# Stepwise Edits to a Nanobody against a Blastomyces Helical Bundle Protein

The target is the subtelomeric hrmA-associated cluster protein AFUB-079030/YDR124W-like helical bundle domain-containing protein from Blastomyces; the sequence shown may be one domain of it.

Target, numbered sequentially from its first residue: MSSFLSRTNTDGGEKVTPSEAESKKEVNPDCERNAFYTSKFKSLPSEFLCKITKAHVEVVQWRLGRADPGTRPPWWPESVDYADVDKLSEESRVVVNAHIFSNLRIKGEELEGPFKRMPKIPNECEAVEDLSKIYEKKKSES

Starting nanobody, numbered in the same sequential way: EVQLVESGGGVVQPGGSLRLSCVASRIDSDLSYMAWYRQTPGNQRDWLATIFFLLGTRYADSVKGRFTVSRDNAKNTVYLQMNSLRPEDTALYYCRDSFGSYWGQGTLVTVSS

Predicted complex (target, then binder):
């Protein structure tokens, strides 16, 4: 309870009243981190985003000892219905990735592992570079 | 869309071995992990094993030490090697992309004396 430094823990679904939101922009490191990753994953091409979402989910499942894909894992973000990555909307894939990078204690080196071994299509060079920067940011947080 | 076809089932005596195959129609993602399940009449499908694309394998306790999953990416195929088979292993066996949305016909394994 007292371990949180959040000053607005009265939000059941959260919300900062309009006047409170307008009068201040309190920087919550968790909110800033989530916004950063959301923006970065949203900018990736759709098919590339799908591929890396599968890779990141695989890393999380492996690390947490989860092996039955038919069961919603406890770490899955609350705002996204559990489904196969191929069936998720583009927006949901962004949410899943931002959640993994913002809220789970998994090192950037681990998340990057499958990406380093992925076959790359020649026309993905810009996306590959963008994703590499995302991993460097994640590694810097540890 | 990935389509998966199971094969290799048959009739075998207790203590015998079989190797099942699961052939994928596409590998463009290559990052989906694959799982094996089995089902007996009147029961839900039981998870048996998962092979992760780049990490490793996990097994249900009921098959640890007897079943082994392997992958041949050049053939788009995942295998289930089943050893020391018992009558209770008699079931319809399915493979599935962990993120796929459908079940195929499966391949029948019968272990009978």

All structures here are computed models, and each change in binding is likewise a prediction, not a measurement.

## Round 1: Thr57Trp and Phe99Leu

The baseline is the starting nanobody. Two edits arrive together: Thr57Trp in CDR2, which swaps a small polar side chain for a large aromatic one, and Phe99Leu in CDR3, which trades an aromatic ring for a smaller aliphatic group. The pair ranks worse than the baseline. The model cannot place either version on the target with confidence, so there are no dependable contacts to compare. The loss cannot be assigned to the added bulk at 57 or to the missing ring at 99, and the baseline stays as it is.

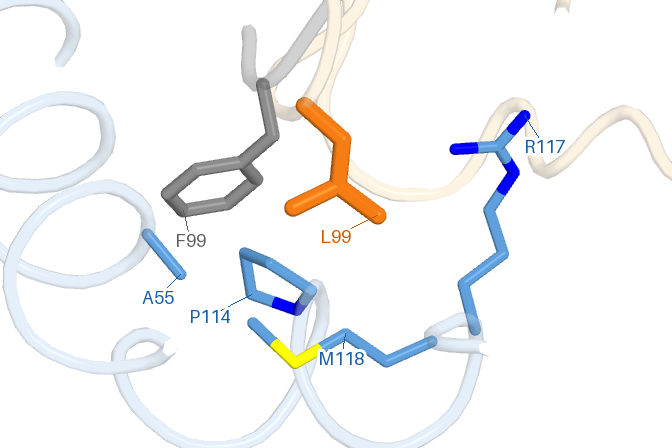
Close-up of Phe99Leu, with the old binder laid onto the new pose and target residues Ala55, Pro114, Arg117 and Met118 drawn; the old side chain is gray, the new one orange and the target's residues blue. Dashes in these pictures mark polar contacts in a single prediction; the text counts only contacts that most of the models share.

## Round 2: Ser101Gly

This round tests Ser101Gly, near the end of CDR3, on the starting nanobody. Predicted affinity is lower than for the baseline. The edit removes a small hydroxyl-bearing side chain and leaves a more flexible backbone. Either change could matter, but the binder's placement remains uncertain before and after, so the contacts cannot say which does. Ser101 is kept.

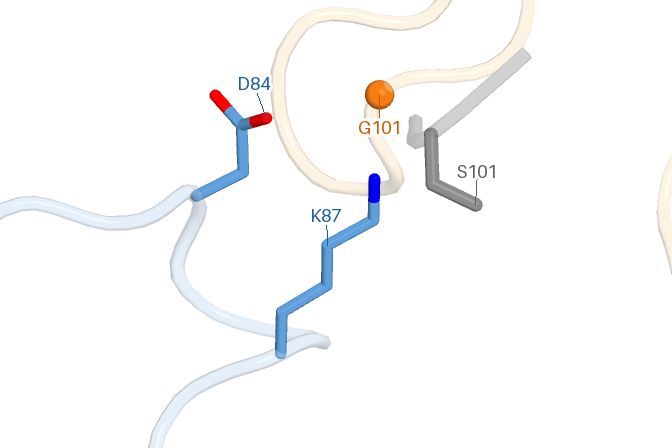
Close-up of Ser101Gly, with target residues Asp84 and Lys87 drawn.

## Round 3: Ser98Met

Ser98Met also falls in CDR3, and puts a long, nonpolar side chain where a short, polar one stood. It comes out behind the baseline in the prediction. No trustworthy contact is available for Ser98 or for Met98, so the result shows only that this larger hydrophobic group brings no predicted gain here. The starting nanobody remains the baseline.

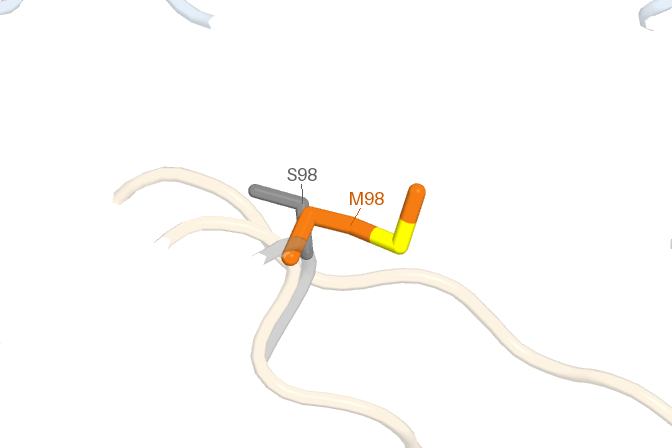
Close-up of Ser98Met, with the old binder laid onto the new pose; no target residue is close enough to be drawn.

## Round 4: Phe52Trp and Leu54Ile

Both edits here are in CDR2, and both are conservative. Phe52Trp exchanges one aromatic side chain for a larger one, and Leu54Ile exchanges one aliphatic side chain for another of the same size but different branching. Together they rank worse than the baseline. Hydrophobic character is retained at both positions, so its loss is not the explanation. With no reliable pose on either side of the comparison, the cause stays open, as does the share belonging to each edit. Neither is carried forward.

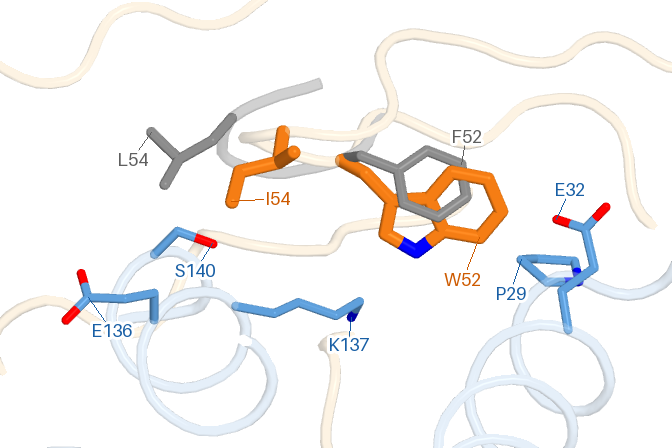
Close-up of Phe52Trp and Leu54Ile, with the old binder laid onto the new pose and target residues Pro29, Glu32, Glu136, Lys137 and Ser140 drawn.

## Round 5: Ser29Arg and Leu54Ser

Ser29Arg places a long, positively charged side chain in CDR1, while Leu54Ser replaces a greasy CDR2 side chain with a small polar one. Predicted affinity for the pair is lower than for the baseline. The two edits change charge, size and polarity at once, and the model still gives no confident arrangement of binder and target. It is therefore unclear whether the new charge, the lost hydrophobic group or both are to blame. The starting nanobody stays in place.

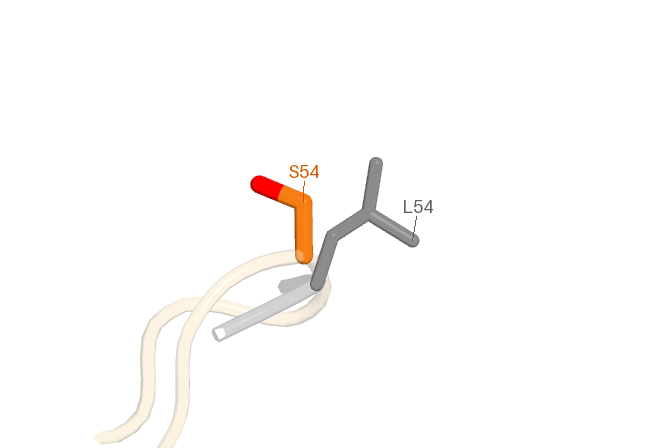
Close-up of Leu54Ser, with the old binder laid onto the new pose; no target residue is close enough to be drawn.

## Round 6: Asp28Asn

Asp28Asn, in CDR1, removes a negative charge while keeping nearly the same size and shape. The variant ranks level with the baseline. That suggests the charge at 28 carries little weight in this prediction, although the uncertain pose makes it a weak test of any particular contact. With no gain to bank, Asp28 is retained.

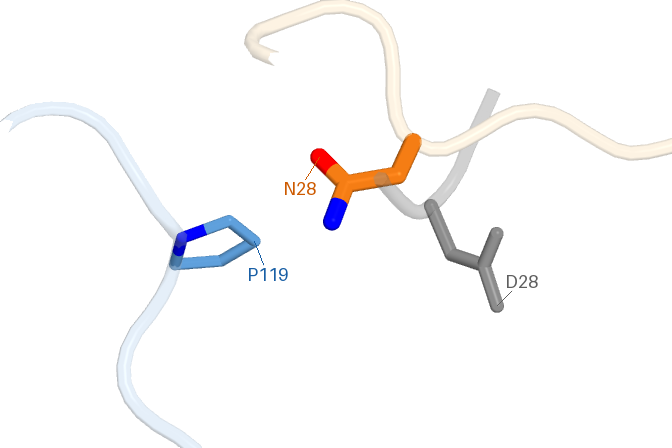
Close-up of Asp28Asn, with the old binder laid onto the new pose and target residue Pro119 drawn.

## Round 7: Phe52Glu

Phe52Glu makes a much sharper change in CDR2 than the earlier tryptophan: a nonpolar aromatic ring gives way to a negatively charged side chain. It ranks worse than the baseline. Losing the ring's hydrophobic character is a plausible reason, but no dependable contact for Phe52 or Glu52 is there to confirm it. The baseline is unchanged, with Phe52 intact.

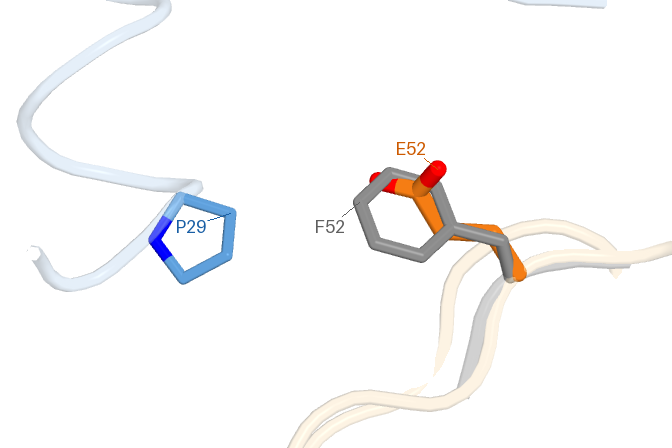
Close-up of Phe52Glu, with the old binder laid onto the new pose and target residue Pro29 drawn.

## Round 8: Ser98Arg

Position 98 in CDR3 is tested again, now with Ser98Arg, a long side chain carrying a positive charge. The prediction puts it behind the baseline, as it did methionine at the same place. The two replacements differ in charge but are both much larger than serine, so size may be the shared problem. That remains a guess, because neither variant has a confident pose. Ser98 stays.

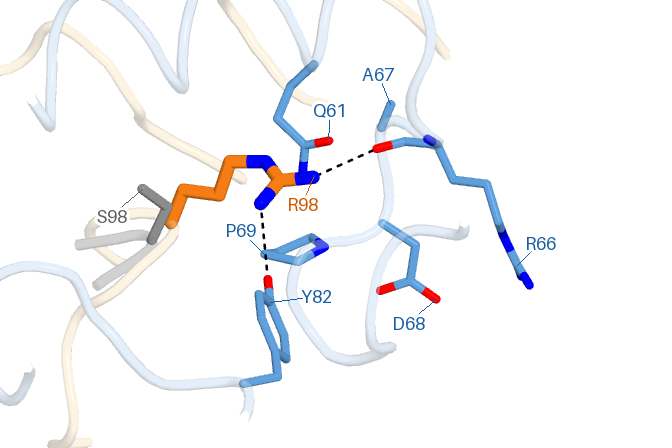
Close-up of Ser98Arg, with target residues Gln61, Arg66, Ala67, Asp68, Pro69 and Tyr82 drawn.

## Round 9: Ser29Phe

Ser29Phe replaces a small polar residue in CDR1 with a large aromatic one. This variant ranks far better than the starting nanobody and becomes the new baseline. The model now places the binder firmly enough for contacts to be read, yet Phe29 itself makes no lasting contact with the target. The benefit may therefore be indirect, perhaps through the shape of the loop, but the contacts do not show how it arises.

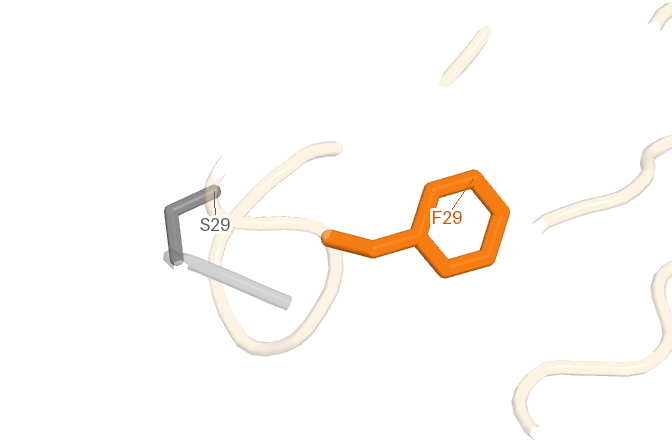
Close-up of Ser29Phe, with the old binder laid onto the new pose; no target residue is close enough to be drawn.

## Round 10: Asp28Phe and Leu55Phe

On the Phe29 baseline, Asp28Phe adds a second aromatic residue beside the first in CDR1, and Leu55Phe enlarges a hydrophobic side chain in CDR2. The pair comes out behind in the prediction. In the baseline, Asp28 only grazes the target's Lys54; Phe28 has no steady partner. Leu55 rests against the target's Glu58, Val59 and Trp62, and Phe55 covers the same three residues. The larger ring thus reaches nothing new, and the faint Asp28 contact seems too small to settle the matter. Neither edit is kept, and neither can be singled out.

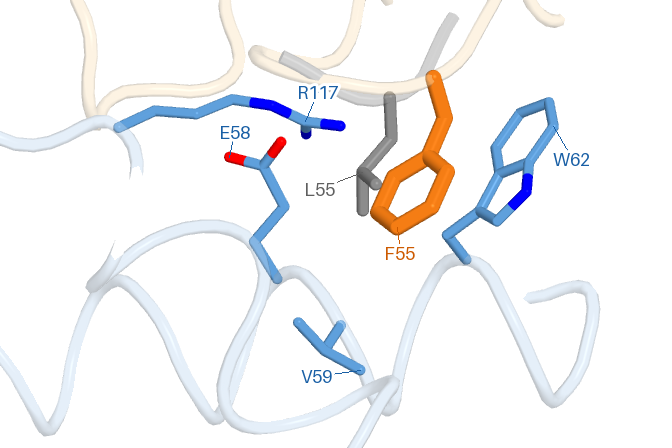
Close-up of Leu55Phe, with target residues Glu58, Val59, Trp62 and Arg117 drawn.

## Round 11: Tyr33Asn

Tyr33Asn exchanges a CDR1 aromatic side chain for a short polar amide. It ranks worse than the baseline. Tyr33 lies against the target's Gln61 and Pro69, whereas Asn33 has only a glancing contact with Glu58. The binder's Tyr37 picks up packing against Pro69, but this does not rescue the prediction. A likely reason is that asparagine is too small and polar to replace the tyrosine's broad aromatic surface. Tyr33 is retained.

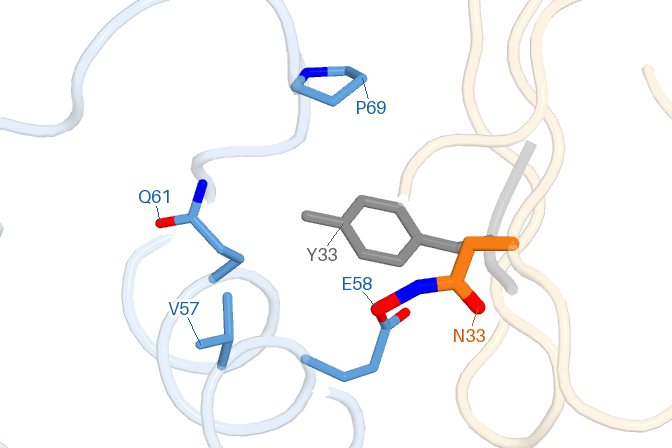
Close-up of Tyr33Asn, with target residues Val57, Glu58, Gln61 and Pro69 drawn.

## Round 12: Thr50Ser and Gly100Trp

Thr50Ser trims one methyl group from a CDR2 residue, and Gly100Trp puts the largest natural side chain where CDR3 had none. Predicted affinity is far lower than for the baseline, and the confident pose disappears. Beforehand, Thr50's side chain hydrogen-bonds to the backbone of the target's Ala67 and also packs against that residue, while Gly100 has no steady contact. Serine keeps the hydroxyl, so the bulk of tryptophan is the more drastic change and may be what the interface cannot accommodate. The edits were made together, however, and their effects are not separated. Both are dropped.

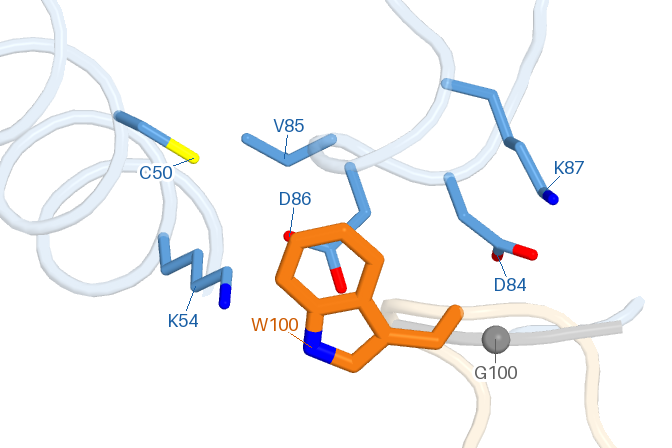
Close-up of Gly100Trp, with the variant laid onto the earlier design's pose and target residues Cys50, Lys54, Asp84, Val85, Asp86 and Lys87 drawn.

## Round 13: Tyr33Glu

Tyr33Glu returns to the CDR1 tyrosine and replaces its ring with a negative charge. It ranks far worse than the baseline, a larger drop than asparagine gives. The packing of Tyr33 against Gln61 and Pro69 can no longer be relied on, since the model loses its confident pose. Both replacements give up the aromatic surface; glutamate also brings negative charge to a neighborhood containing the target's Glu58, which may explain the heavier penalty. The tyrosine stays.

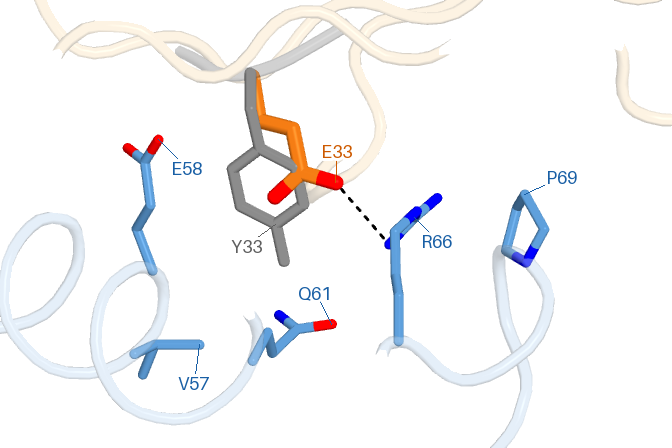
Close-up of Tyr33Glu, with target residues Val57, Glu58, Gln61, Arg66 and Pro69 drawn.

## Round 14: Arg58Gly

Arg58Gly strips a long, charged side chain from the end of CDR2. The variant comes out far behind in the prediction, again without a confident pose. In the baseline, the side chain of Arg58 hydrogen-bonds to the backbone of the target's Trp62 and packs against both Trp62 and Ala67. Glycine has no side chain with which to do either, and this is probably much of the loss. Arg58 remains.

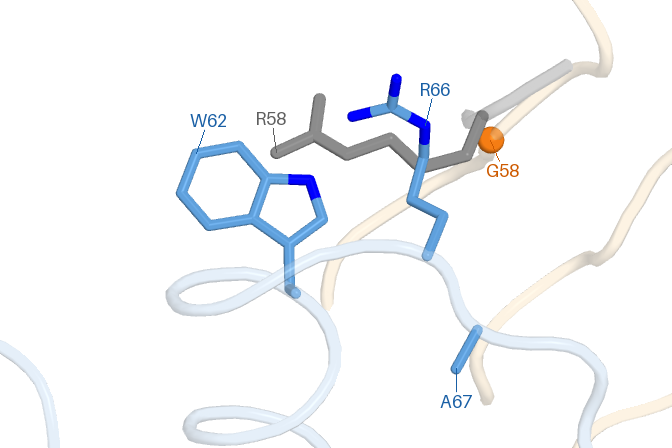
Close-up of Arg58Gly, with target residues Trp62, Arg66 and Ala67 drawn.

## Round 15: Leu31Ile and Ser98Gly

Leu31Ile moves a branch point within a CDR1 aliphatic side chain, and Ser98Gly removes the small side chain at a CDR3 position tried twice before. The pair ranks better than the baseline, and both edits are carried forward. Leu31 packs against the target's Lys54, whereas Ile31 packs against Met118, a nonpolar partner that may suit it better. Residue 98 keeps the same light touch on Pro69 and Asp84 either way.

Other changes look unhelpful: the binder's Asp97 comes close to the target's Asp86, which has the same charge, and Leu54 loses both a backbone hydrogen bond to Glu58 and its packing on Pro114. The contacts therefore explain the gain only in part, and it belongs to the pair.

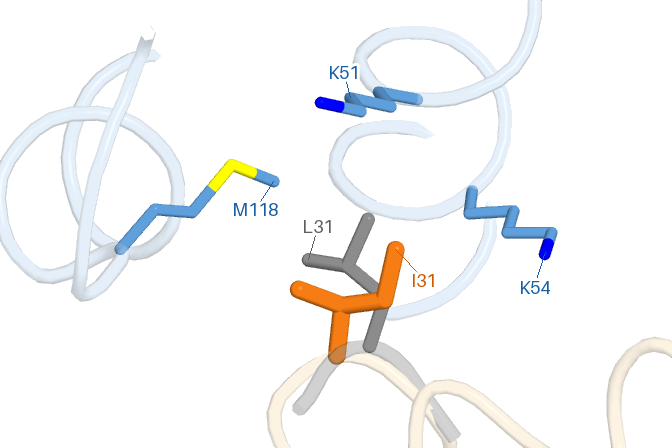
Close-up of Leu31Ile, with target residues Lys51, Lys54 and Met118 drawn.

## Round 16: Ser101Gly

Ser101Gly is tried again, now on a baseline carrying Phe29, Ile31 and Gly98. This time predicted affinity is higher than for the baseline, and the edit is kept. On paper, the local contacts weaken: Ser101 hydrogen-bonds to the target's Asp84 through both its backbone and its side chain, while Gly101 only brushes Asp84 and Lys87. Elsewhere, the side chain of the binder's Trp47 gains a hydrogen bond to the backbone of Ala67. Whether that compensates is uncertain. The same edit ranked worse on the starting nanobody, so its predicted effect depends on the surrounding design.

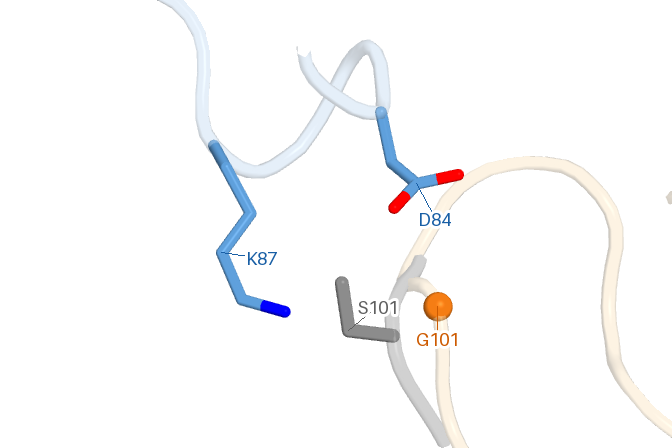
Close-up of Ser101Gly, with target residues Asp84 and Lys87 drawn.

## The final design

The design from this last round is the best overall. It differs from the starting nanobody by Ser29Phe, Leu31Ile, Ser98Gly and Ser101Gly, ranks far better than it, and has a confidently predicted interface.

Final nanobody: EVQLVESGGGVVQPGGSLRLSCVASRIDFDISYMAWYRQTPGNQRDWLATIFFLLGTRYADSVKGRFTVSRDNAKNTVYLQMNSLRPEDTALYYCRDGFGGYWGQGTLVTVSS

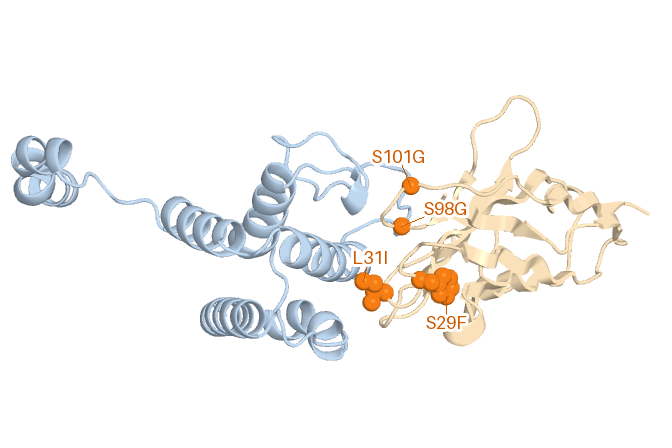
The whole final complex, with the target in pale blue, the binder in pale orange and the side chains that differ from the start as orange spheres.

## What this target wants from a binder

The predictions favor a broad, largely hydrophobic surface from CDR1 and CDR2, laid against the target's Glu58, Trp62, Ala67 and Pro69. Position 33 calls for an aromatic side chain: tyrosine outranks both asparagine and glutamate, with the charged residue faring worst. In the final model, Phe52 and Leu55 extend this surface. Glutamate at 52 ranks worse by itself, while tryptophan there was tested only alongside another edit. Enlarging Leu55 brought no new contact, though it too was tested in a pair.

Polar groups matter where they meet the target's backbone. Arg58 is the clearest case, reaching Trp62, and its removal is very costly in the prediction. Thr50 and Trp47 both hydrogen-bond to the backbone of Ala67, but neither role has been tested by an edit made alone.

In CDR3, Arg96 forms a salt bridge with the target's Asp84, and Phe99 packs against Lys54, Val57 and Val85. These are sensible features to preserve, although Arg96 was never varied and Phe99 was changed only in a pair. Large side chains at 98 rank worse, and glycine there belongs to a favorable pair. Tryptophan at 100 appears in a very unfavorable one, so added bulk in this part of the loop looks risky. Glycine at 101 helps only in the later background.

Phenylalanine at 29 gives the largest predicted gain without a steady contact of its own, a reminder that a residue can matter without touching the target. What the predictions disfavor most clearly is losing the aromatic ring at 33, above all to a negative charge, or losing the arginine at 58.